Client: The site I am looking at on this alphaproteobacterial acylphosphatase has an exposed leucine among charged residues, and my antibody Fv is modelled against it.

Target: MEKELSCSYLVRIEGRVQGVWYRRWTEQQAKKRDLSGWVKNLPDGAVEALVSGPESGVRQMLQDFQNGPSAAEVLSVEARECDPPAKTGFHLIKST

Starting design: VH: EVQLQESGPSLVKPSQTLSLTCSVTGDSVSSRSWSWIRKFPGNKLEYMGYINLLGLTKYHPSLKSRISITRDTSKNQHYLQLSSVTTEDTATYYCANGALDYWGEGTLVTVSA VL: DIVLTQSPATLSVTPGDSVSLSCRASQSSRNLLHWYQQKSHESPRLLIKYITQLESGIPSRFSGSGSGTDFTLSINSVETEDFGMYFCQQYHKKLATFGGGTKLEIK

Modelled complex:
């Protein structure tokens, strides 16, 4: 019996992506796919997320980021593989 | 810092395929979106299309039947192919990242018999 | 189709003059309006993103303004290094569109 491999990606999303419900939308998509990680707004106007879990769910999440919620206008998505998160579940992080 | 360099032929005959390479340093070609832009004589800029980090493409509608953008992660390069060229395709061709804040030096391609 | 109309096509000025370059969009950019400079024999250089956000390393004499479909790039006290082409740029359905450009040249 084979389990699907897990992967983790640190993602940066640029565009009109703050003030458009991007973080809440990200949480909803991640929870729907049982992904762990987090999402936060960055001071420069971008959104940053960590998404971790089964490879098929993470890949779909990377695709979903290309468009975002309906109010968003995504210009670019950058992603790098990273270590899995320390906490399980998906968390909204306050901007600092 | 991301750096981009175009390479390829400077002269192409009508009806041939124009093939250009963009070499990327300072980042992985698989971590970002990459775009091709051209500047015609007379200083008009035309956005040609992109390839995103998942390898999916989107092209300007006027070029859709003639354009292909691809990548090779092992060489850290991405490519432009434009088929069935005419003299109207004479332009300086640039590669850039998807956010259009890093640009290559550009390469002039002349289409002439 | 999105059309960005820049005016004037050519602007002749003396160093030290202050100028404004216009860009009008056929549809709202939702703040995704950017400005580029291209000097002779150089690649385009991003000056301003999101209408007003000055890029790092760009002199403070450059500024951007506007909303909706009407946008302005302003240069206070033009320097000799500022002559060249200026383009506005907008995204629509993930594809970029550039304006026709304004040539800033010495009088």
């Amino acid at each position: 019996m084979e389990k699907e491999l897990s992967c983790s990606y640190l993602v940066r999303i640029e565009g009109r992506v703050q003030g458009v419900w991007y973080r809440r939308w990200t949480e909803q998509q991640a929870k729907k796919r049982d992904l762990s990680g987090w999402v936060k707004n960055l001071p420069d106007g971008a959104v940053e997320a960590l998404v971790s879990g089964p490879e098929s769910g993470v890949r779909q999440m990377l695709q979903d980021f290309q468009n975002g919620p309906s109010a968003a206008e995504v210009l670019s998505v950058e992603a790098r593989e990273c270590d899995p998160p320390a906490k399980t579940g998906f968390h909204l992080i306050k901007s600092t | 810092e991301v750096q981009l360099q175009e390479s390829g032929p400077s002269l192409v005959k009508p009806s041939q395929t124009l093939s250009l390479t963009c070499s990327v340093t300072g980042d992985s070609v698989s971590s970002r979106s990459w775009s091709w832009i051209r500047k015609f004589p007379g200083n008009k800029l035309e956005y040609m299309g992109y390839i995103n980090l998942l390898g999916l493409t989107k092209y300007h509608p006027s070029l859709k039947s003639r354009i292909s953008i691809t990548r090779d992660t092992s060489k850290n390069q991405h490519y432009l192919q434009l088929s069935s060229v005419t003299t109207e395709d004479t332009a300086t061709y640039y590669c850039a990242n998807g956010a259009l804040d890093y640009w290559g030096e550009g390469t002039l391609v002349t289409v002439s018999a | 189709d999105i059309v960005l109309t820049q005016s004037p096509a050519t602007l002749s000025v003396t160093p030290g003059d202050s100028v404004s370059l216009s860009c009008r969009a056929s549809q709202s950019s939702r703040n995704l309006l950017h400005w580029y400079q291209q000097k002779s024999h150089e690649s385009p250089r991003l000056l301003i993103k999101y209408i007003t956000q000055l890029e790092s390393g760009i002199p403070s004499r450059f500024s951007g303004s506007g909303s909706g479909t009407d946008f302005t790039l302003s240069i206070n006290s033009v320097e000799t290094e500022d002559f060249g082409m200026y383009f506005c740029q907008q995204y629509h359905k993930k594809l970029a569109t550039f304006g026709g450009g304004t040539k800033l040249e010495i009088k």

Consultant: That is L75, on a strand, touched by VL L32 and VL Y91. Binder residues carry VH or VL, unprefixed ones belong to the target, and numbering is sequential along each chain, not an antibody scheme. All structures and outcomes here are computed predictions, and real binding may differ.

Client: Is predicted binding up, down or flat with VH S31A + VL L32W + VL Y91M?

Consultant: VH S31 hydrogen-bonds to the A79 backbone through both its backbone and its hydroxyl. Both VL residues rest on L75, and VL L32 also meets G15, R16 and E73. Predicted binding is far down. No reliable pose emerges, so I cannot single out a cause.

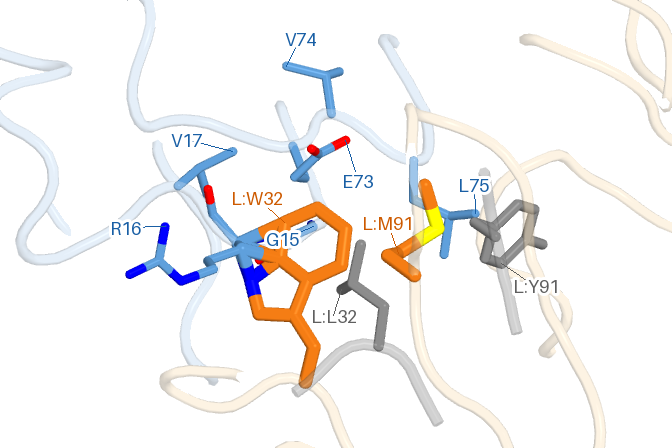
VL L32W + VL Y91M near G15, R16, E73 and L75, with old side chains gray, new ones orange and target residues blue. Each close-up shows one of several predicted models, with close polar atoms joined by dashes; the discussion ignores those that don't recur across predictions.

Client: How does VH S31E + VL K94N affect the modelled bound state?

Consultant: The serine holds A79, and the lysine hydrogen-bonds to the backbone of Q66, in a helix. The bound state is predicted to be greatly destabilised. The binder's placement is uncertain, though both side-chain bonds are plausibly at risk.

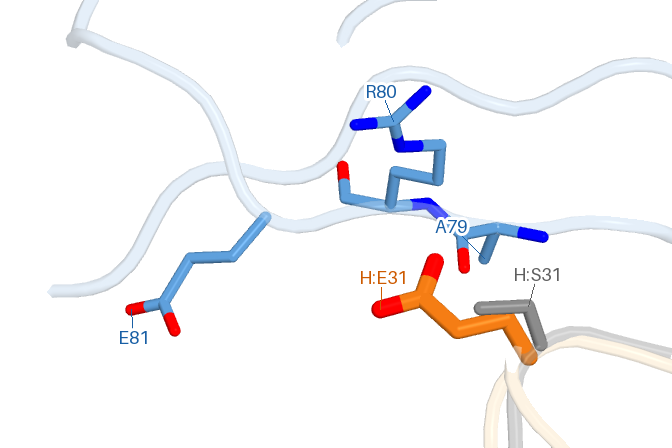
VH S31E, laid onto the earlier pose, beside A79, R80 and E81.

Client: Does VH R32H + VL L32Q improve on the running best?

Consultant: The arginine forms a salt bridge with E78, and the leucine covers the patch around L75. No, predicted binding declines sharply. Without a dependable pose, I can only suggest that polar glutamine suits that patch poorly.

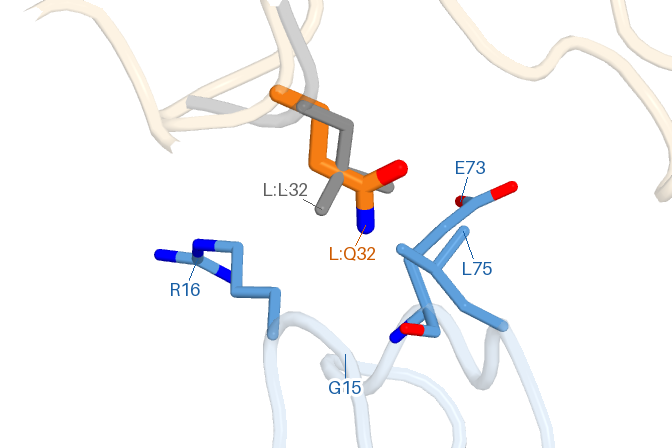
VL L32Q, laid onto the earlier pose, with G15, R16, E73 and L75.

Client: I am deciding what to keep. Is VH A99N + VH D101Y expected to bind worse than the running best?

Consultant: In CDR-H3, the alanine only grazes E14 and S76, and the aspartate has no lasting contact. No, the variant is predicted to bind far better, and becomes the running best. Both new side chains hydrogen-bond to E14. Supplying donors to that carboxylate while removing a negative charge probably helps, though the credit cannot be divided.

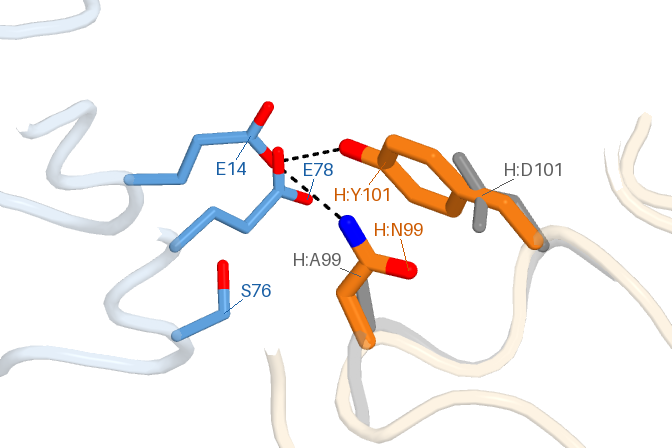
VH A99N + VH D101Y with E14, S76 and E78.

Client: Is VH R32Q + VL E55D + VL Y91W predicted to bind worse?

Consultant: The arginine pairs with E78, the glutamate has no consistent partner, and the tyrosine lies on L75. No, better in the prediction, so all three replacements carry forward. Glutamine still rests against E78 without the salt bridge, and aspartate stays out of contact. Tryptophan keeps the L75 contact, where its broader ring may bury more nonpolar surface, but no replacement is tested alone.

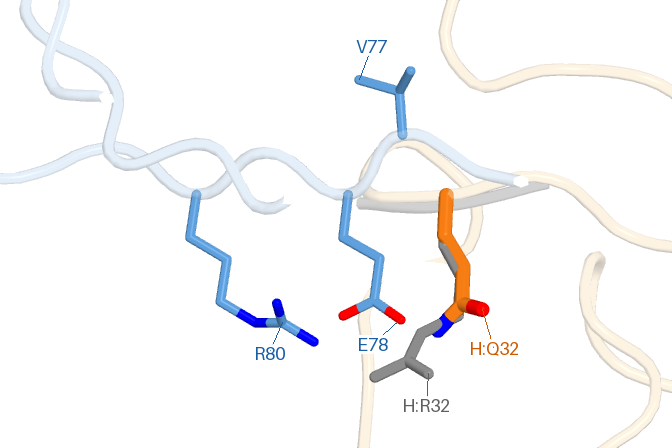
VH R32Q beside V77, E78 and R80.

Client: Can I order VH L56G + VL R30G + VL I51V without worrying about losing predicted binding?

Consultant: Only VL R30 touches the target steadily, lying against the likewise positive R16. Yes, binding is expected to improve, making this the running best. None of the new residues makes steady contact, so relief of charge repulsion is one plausible reason. Meanwhile, E14 gains a hydrogen bond from VL Y50 and loses the one from VH N99.

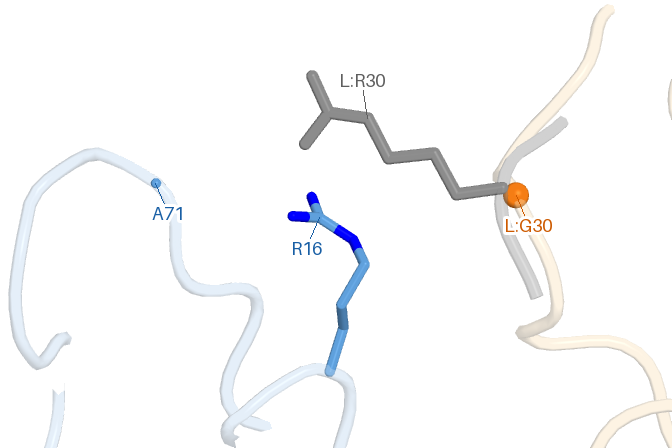
VL R30G with R16 and A71.

Client: Up, down or flat for VH Y101R + VL Q53R + VL K94W?

Consultant: The tyrosine bonds to E14, the glutamine brushes D44, and the lysine now bonds to the backbones of Q66 and V74. Computed binding is far down, with no trustworthy pose. Tryptophan cannot mimic lysine's flexible reach to backbone carbonyls, which may be part of it.

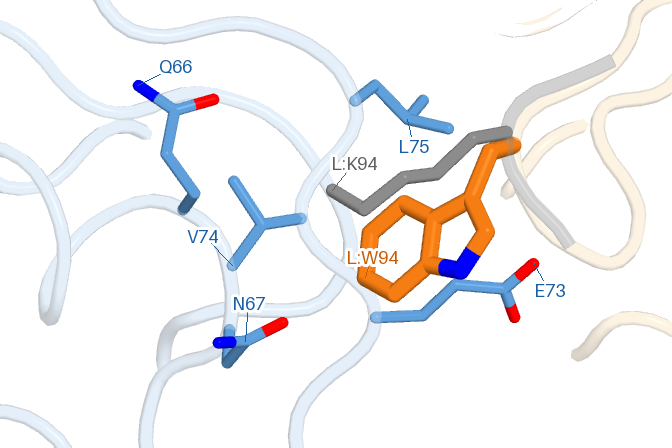
VL K94W near Q66, N67 and V74.

Client: What does VH S31P + VH N52G + VH L53Y do to the computed bound state?

Consultant: The serine bonds to A79, the asparagine leans on Q66, and the leucine sits over V77 and A79. The model has the complex strongly destabilised and settles on no clear pose. Proline lacks both a hydroxyl and a backbone NH and could disturb the pairing with A79, but the other replacements may matter too.

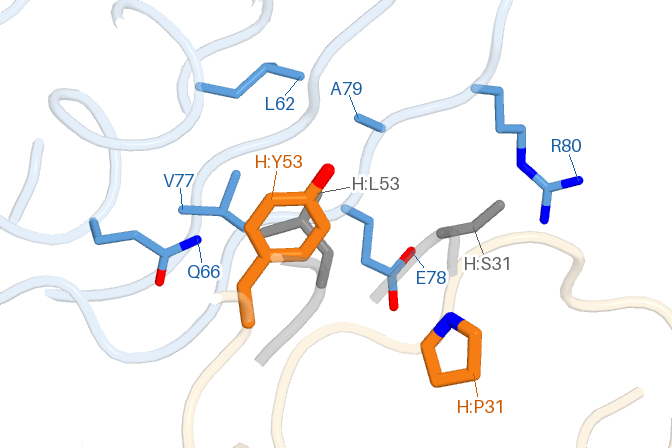
VH S31P + VH L53Y with L62, Q66, V77 and A79.

Client: Is modelled binding improved with VH N99Y + VL L32R + VL K94N?

Consultant: The asparagine skims E14, S76 and E78, the leucine contacts G15, E73 and L75, and the lysine holds Q66 and V74. No, predicted binding falls steeply, and the pose is too uncertain to read. Arginine might bring an unwelcome positive charge near R16.

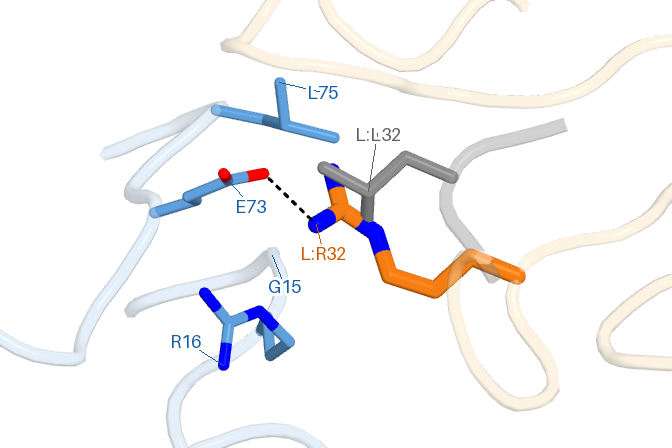
VL L32R among G15, R16, E73 and L75.

Client: Is VH D27E + VH S31W + VH N99Y expected to bind worse than the running best?

Consultant: The aspartate has a salt bridge with R80, the serine grips A79, and the asparagine sits loosely by E14, S76 and E78. Yes, the variant is predicted to be worse. Tyrosine fits against those three and hydrogen-bonds to E78, while tryptophan lies on R80 and keeps the backbone pairing. However, the salt bridge and the hydroxyl bond to A79 disappear, which seems to outweigh the added packing.

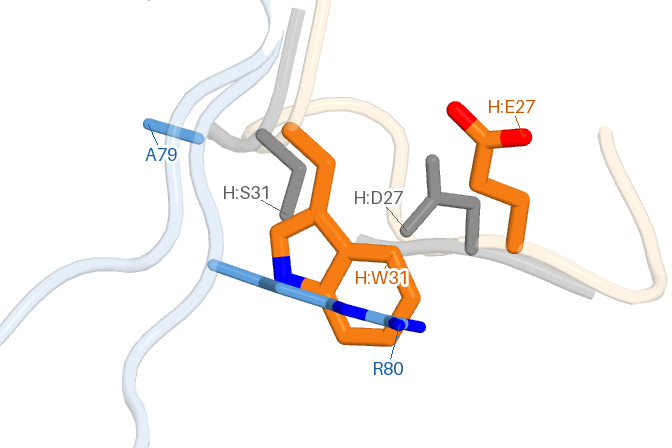
VH D27E + VH S31W beside A79 and R80.

Client: Is the VH S33N + VL L32A + VL Y50L variant predicted to bind worse?

Consultant: This serine hardly reaches V77, and the leucine covers G15, E73 and L75. The tyrosine bonds to E14 and the G15 backbone while resting on G15 and L75. Yes, far worse by prediction. All three new residues make only glancing contacts, so the smaller VL side chains probably leave the L75 patch underfilled. The side-chain bonds from VH S31 to A79 and VL K94 to V74 also go.

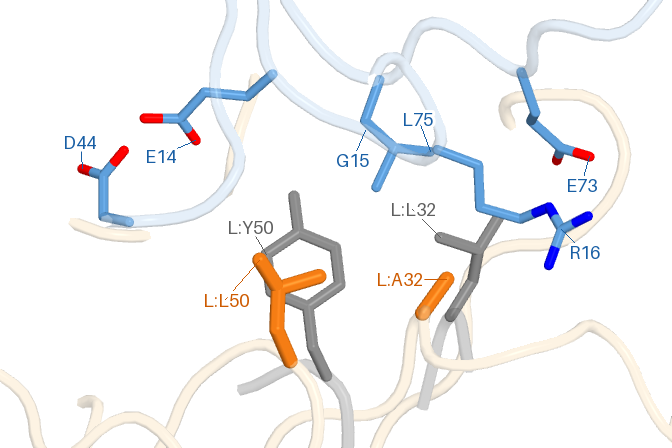
VL L32A + VL Y50L with E14, G15, D44, E73 and L75.

Client: Can I order VH L53F + VH L54F without risking predicted binding?

Consultant: VH L53 covers V77 and A79, and VH L54 meets L62 and Q63 on the helix. No, binding is expected to drop a long way. The rings keep those contacts and add L62 and R59 respectively, but VH S31 loses its hydroxyl bond to A79. The extra bulk may nudge the binder away from that strand.

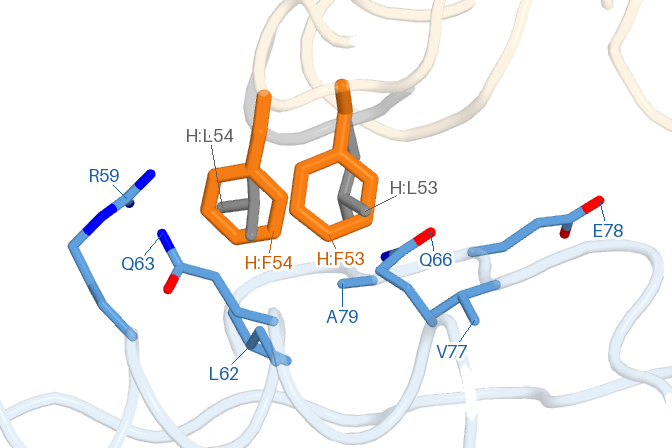
VH L53F + VH L54F against R59, L62, Q63, V77 and A79.

Client: Which way does computed binding go with VH S31Q + VH Q32T + VH L53F?

Consultant: The outgoing residues line one strand: serine at A79, glutamine at E78, leucine at V77 and A79. Far down, in the prediction. VH Q31 keeps the backbone pairing and bonds to R80, threonine still touches E78, and phenylalanine adds L62. Losing the serine hydroxyl may be costly, as may VH D27 now approaching the similarly negative E78.

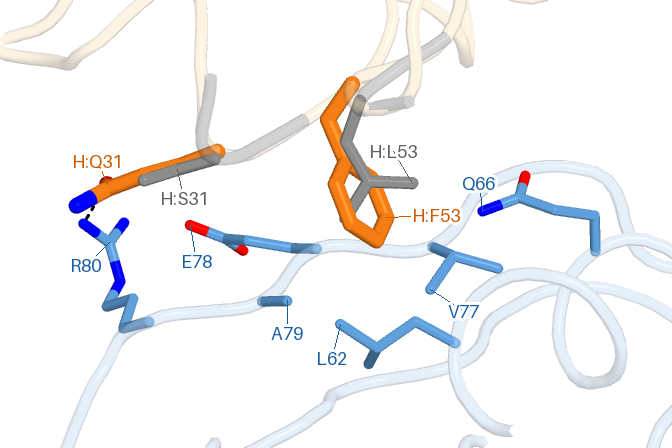
VH S31Q + VH L53F with L62, V77, A79 and R80.

Client: How would you characterise the predicted bound state with VH S31N + VH L54F + VL Y50S?

Consultant: The serine holds A79, the leucine meets L62 and Q63, and the tyrosine spans E14, G15 and L75. The complex is modelled as heavily destabilised. Phenylalanine keeps the helix contacts, but asparagine bonds to A79 through its backbone alone, and VL S50 has no stable contact. Those losses probably outweigh a restored bond from VH N99 to E14.

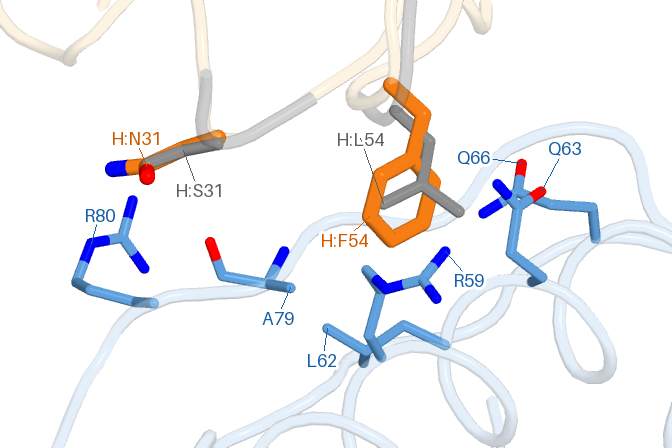
VH S31N + VH L54F near L62, Q63, A79 and R80.

Client: Compared with the running best, is VH L54Y + VL Y50F expected to bind better?

Consultant: The leucine rests on L62 and Q63, and the tyrosine bonds to E14 and G15. No, predicted binding is much weaker. VH Y54 keeps the helix contacts, but VL F50, lacking the hydroxyl, merely brushes E14, G15 and L75. A79 also loses the VH S31 hydroxyl bond and its contact with VH L53. Either replacement could be responsible.

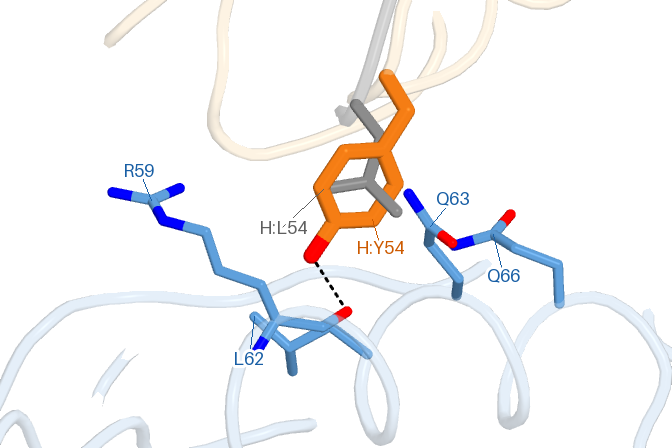
VH L54Y beside R59, L62, Q63 and Q66.

Client: Which design comes out best overall?

Consultant: The one carrying VH R32Q + VH L56G + VH A99N + VH D101Y + VL R30G + VL I51V + VL E55D + VL Y91W. It is predicted to bind far better than the start, with a confidently modelled interface.

Final design: VH: EVQLQESGPSLVKPSQTLSLTCSVTGDSVSSQSWSWIRKFPGNKLEYMGYINLLGGTKYHPSLKSRISITRDTSKNQHYLQLSSVTTEDTATYYCANGNLYYWGEGTLVTVSA VL: DIVLTQSPATLSVTPGDSVSLSCRASQSSGNLLHWYQQKSHESPRLLIKYVTQLDSGIPSRFSGSGSGTDFTLSINSVETEDFGMYFCQQWHKKLATFGGGTKLEIK

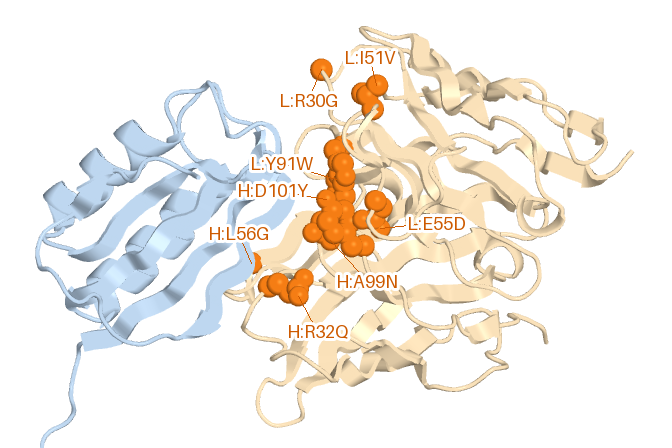
The final complex, with the target pale blue, the binder pale orange and side chains that differ from the start as orange spheres.

Client: So what does this target want from a binder?

Consultant: The predictions favor tyrosine hydroxyls at E14, from VH Y101 and VL Y50, and nonpolar cover around L75, from VL L32, VL W91 and the VL Y50 ring. They favor small VH S31 bonded to the A79 backbone, acidic VH D27 at R80, and VL K94 reaching the backbones of Q66 and V74. Medium-sized aliphatic side chains suit VH L53 and VH L54, against strand and helix.

They argue against aromatic bulk at those two leucines, replacing VH S31, stripping down VL Y50, and placing positive charge beside R16. Since the replacements always come in groups, each preference is an inference, but extra packing appears a poor trade for the hydrogen bonds to this target's backbone.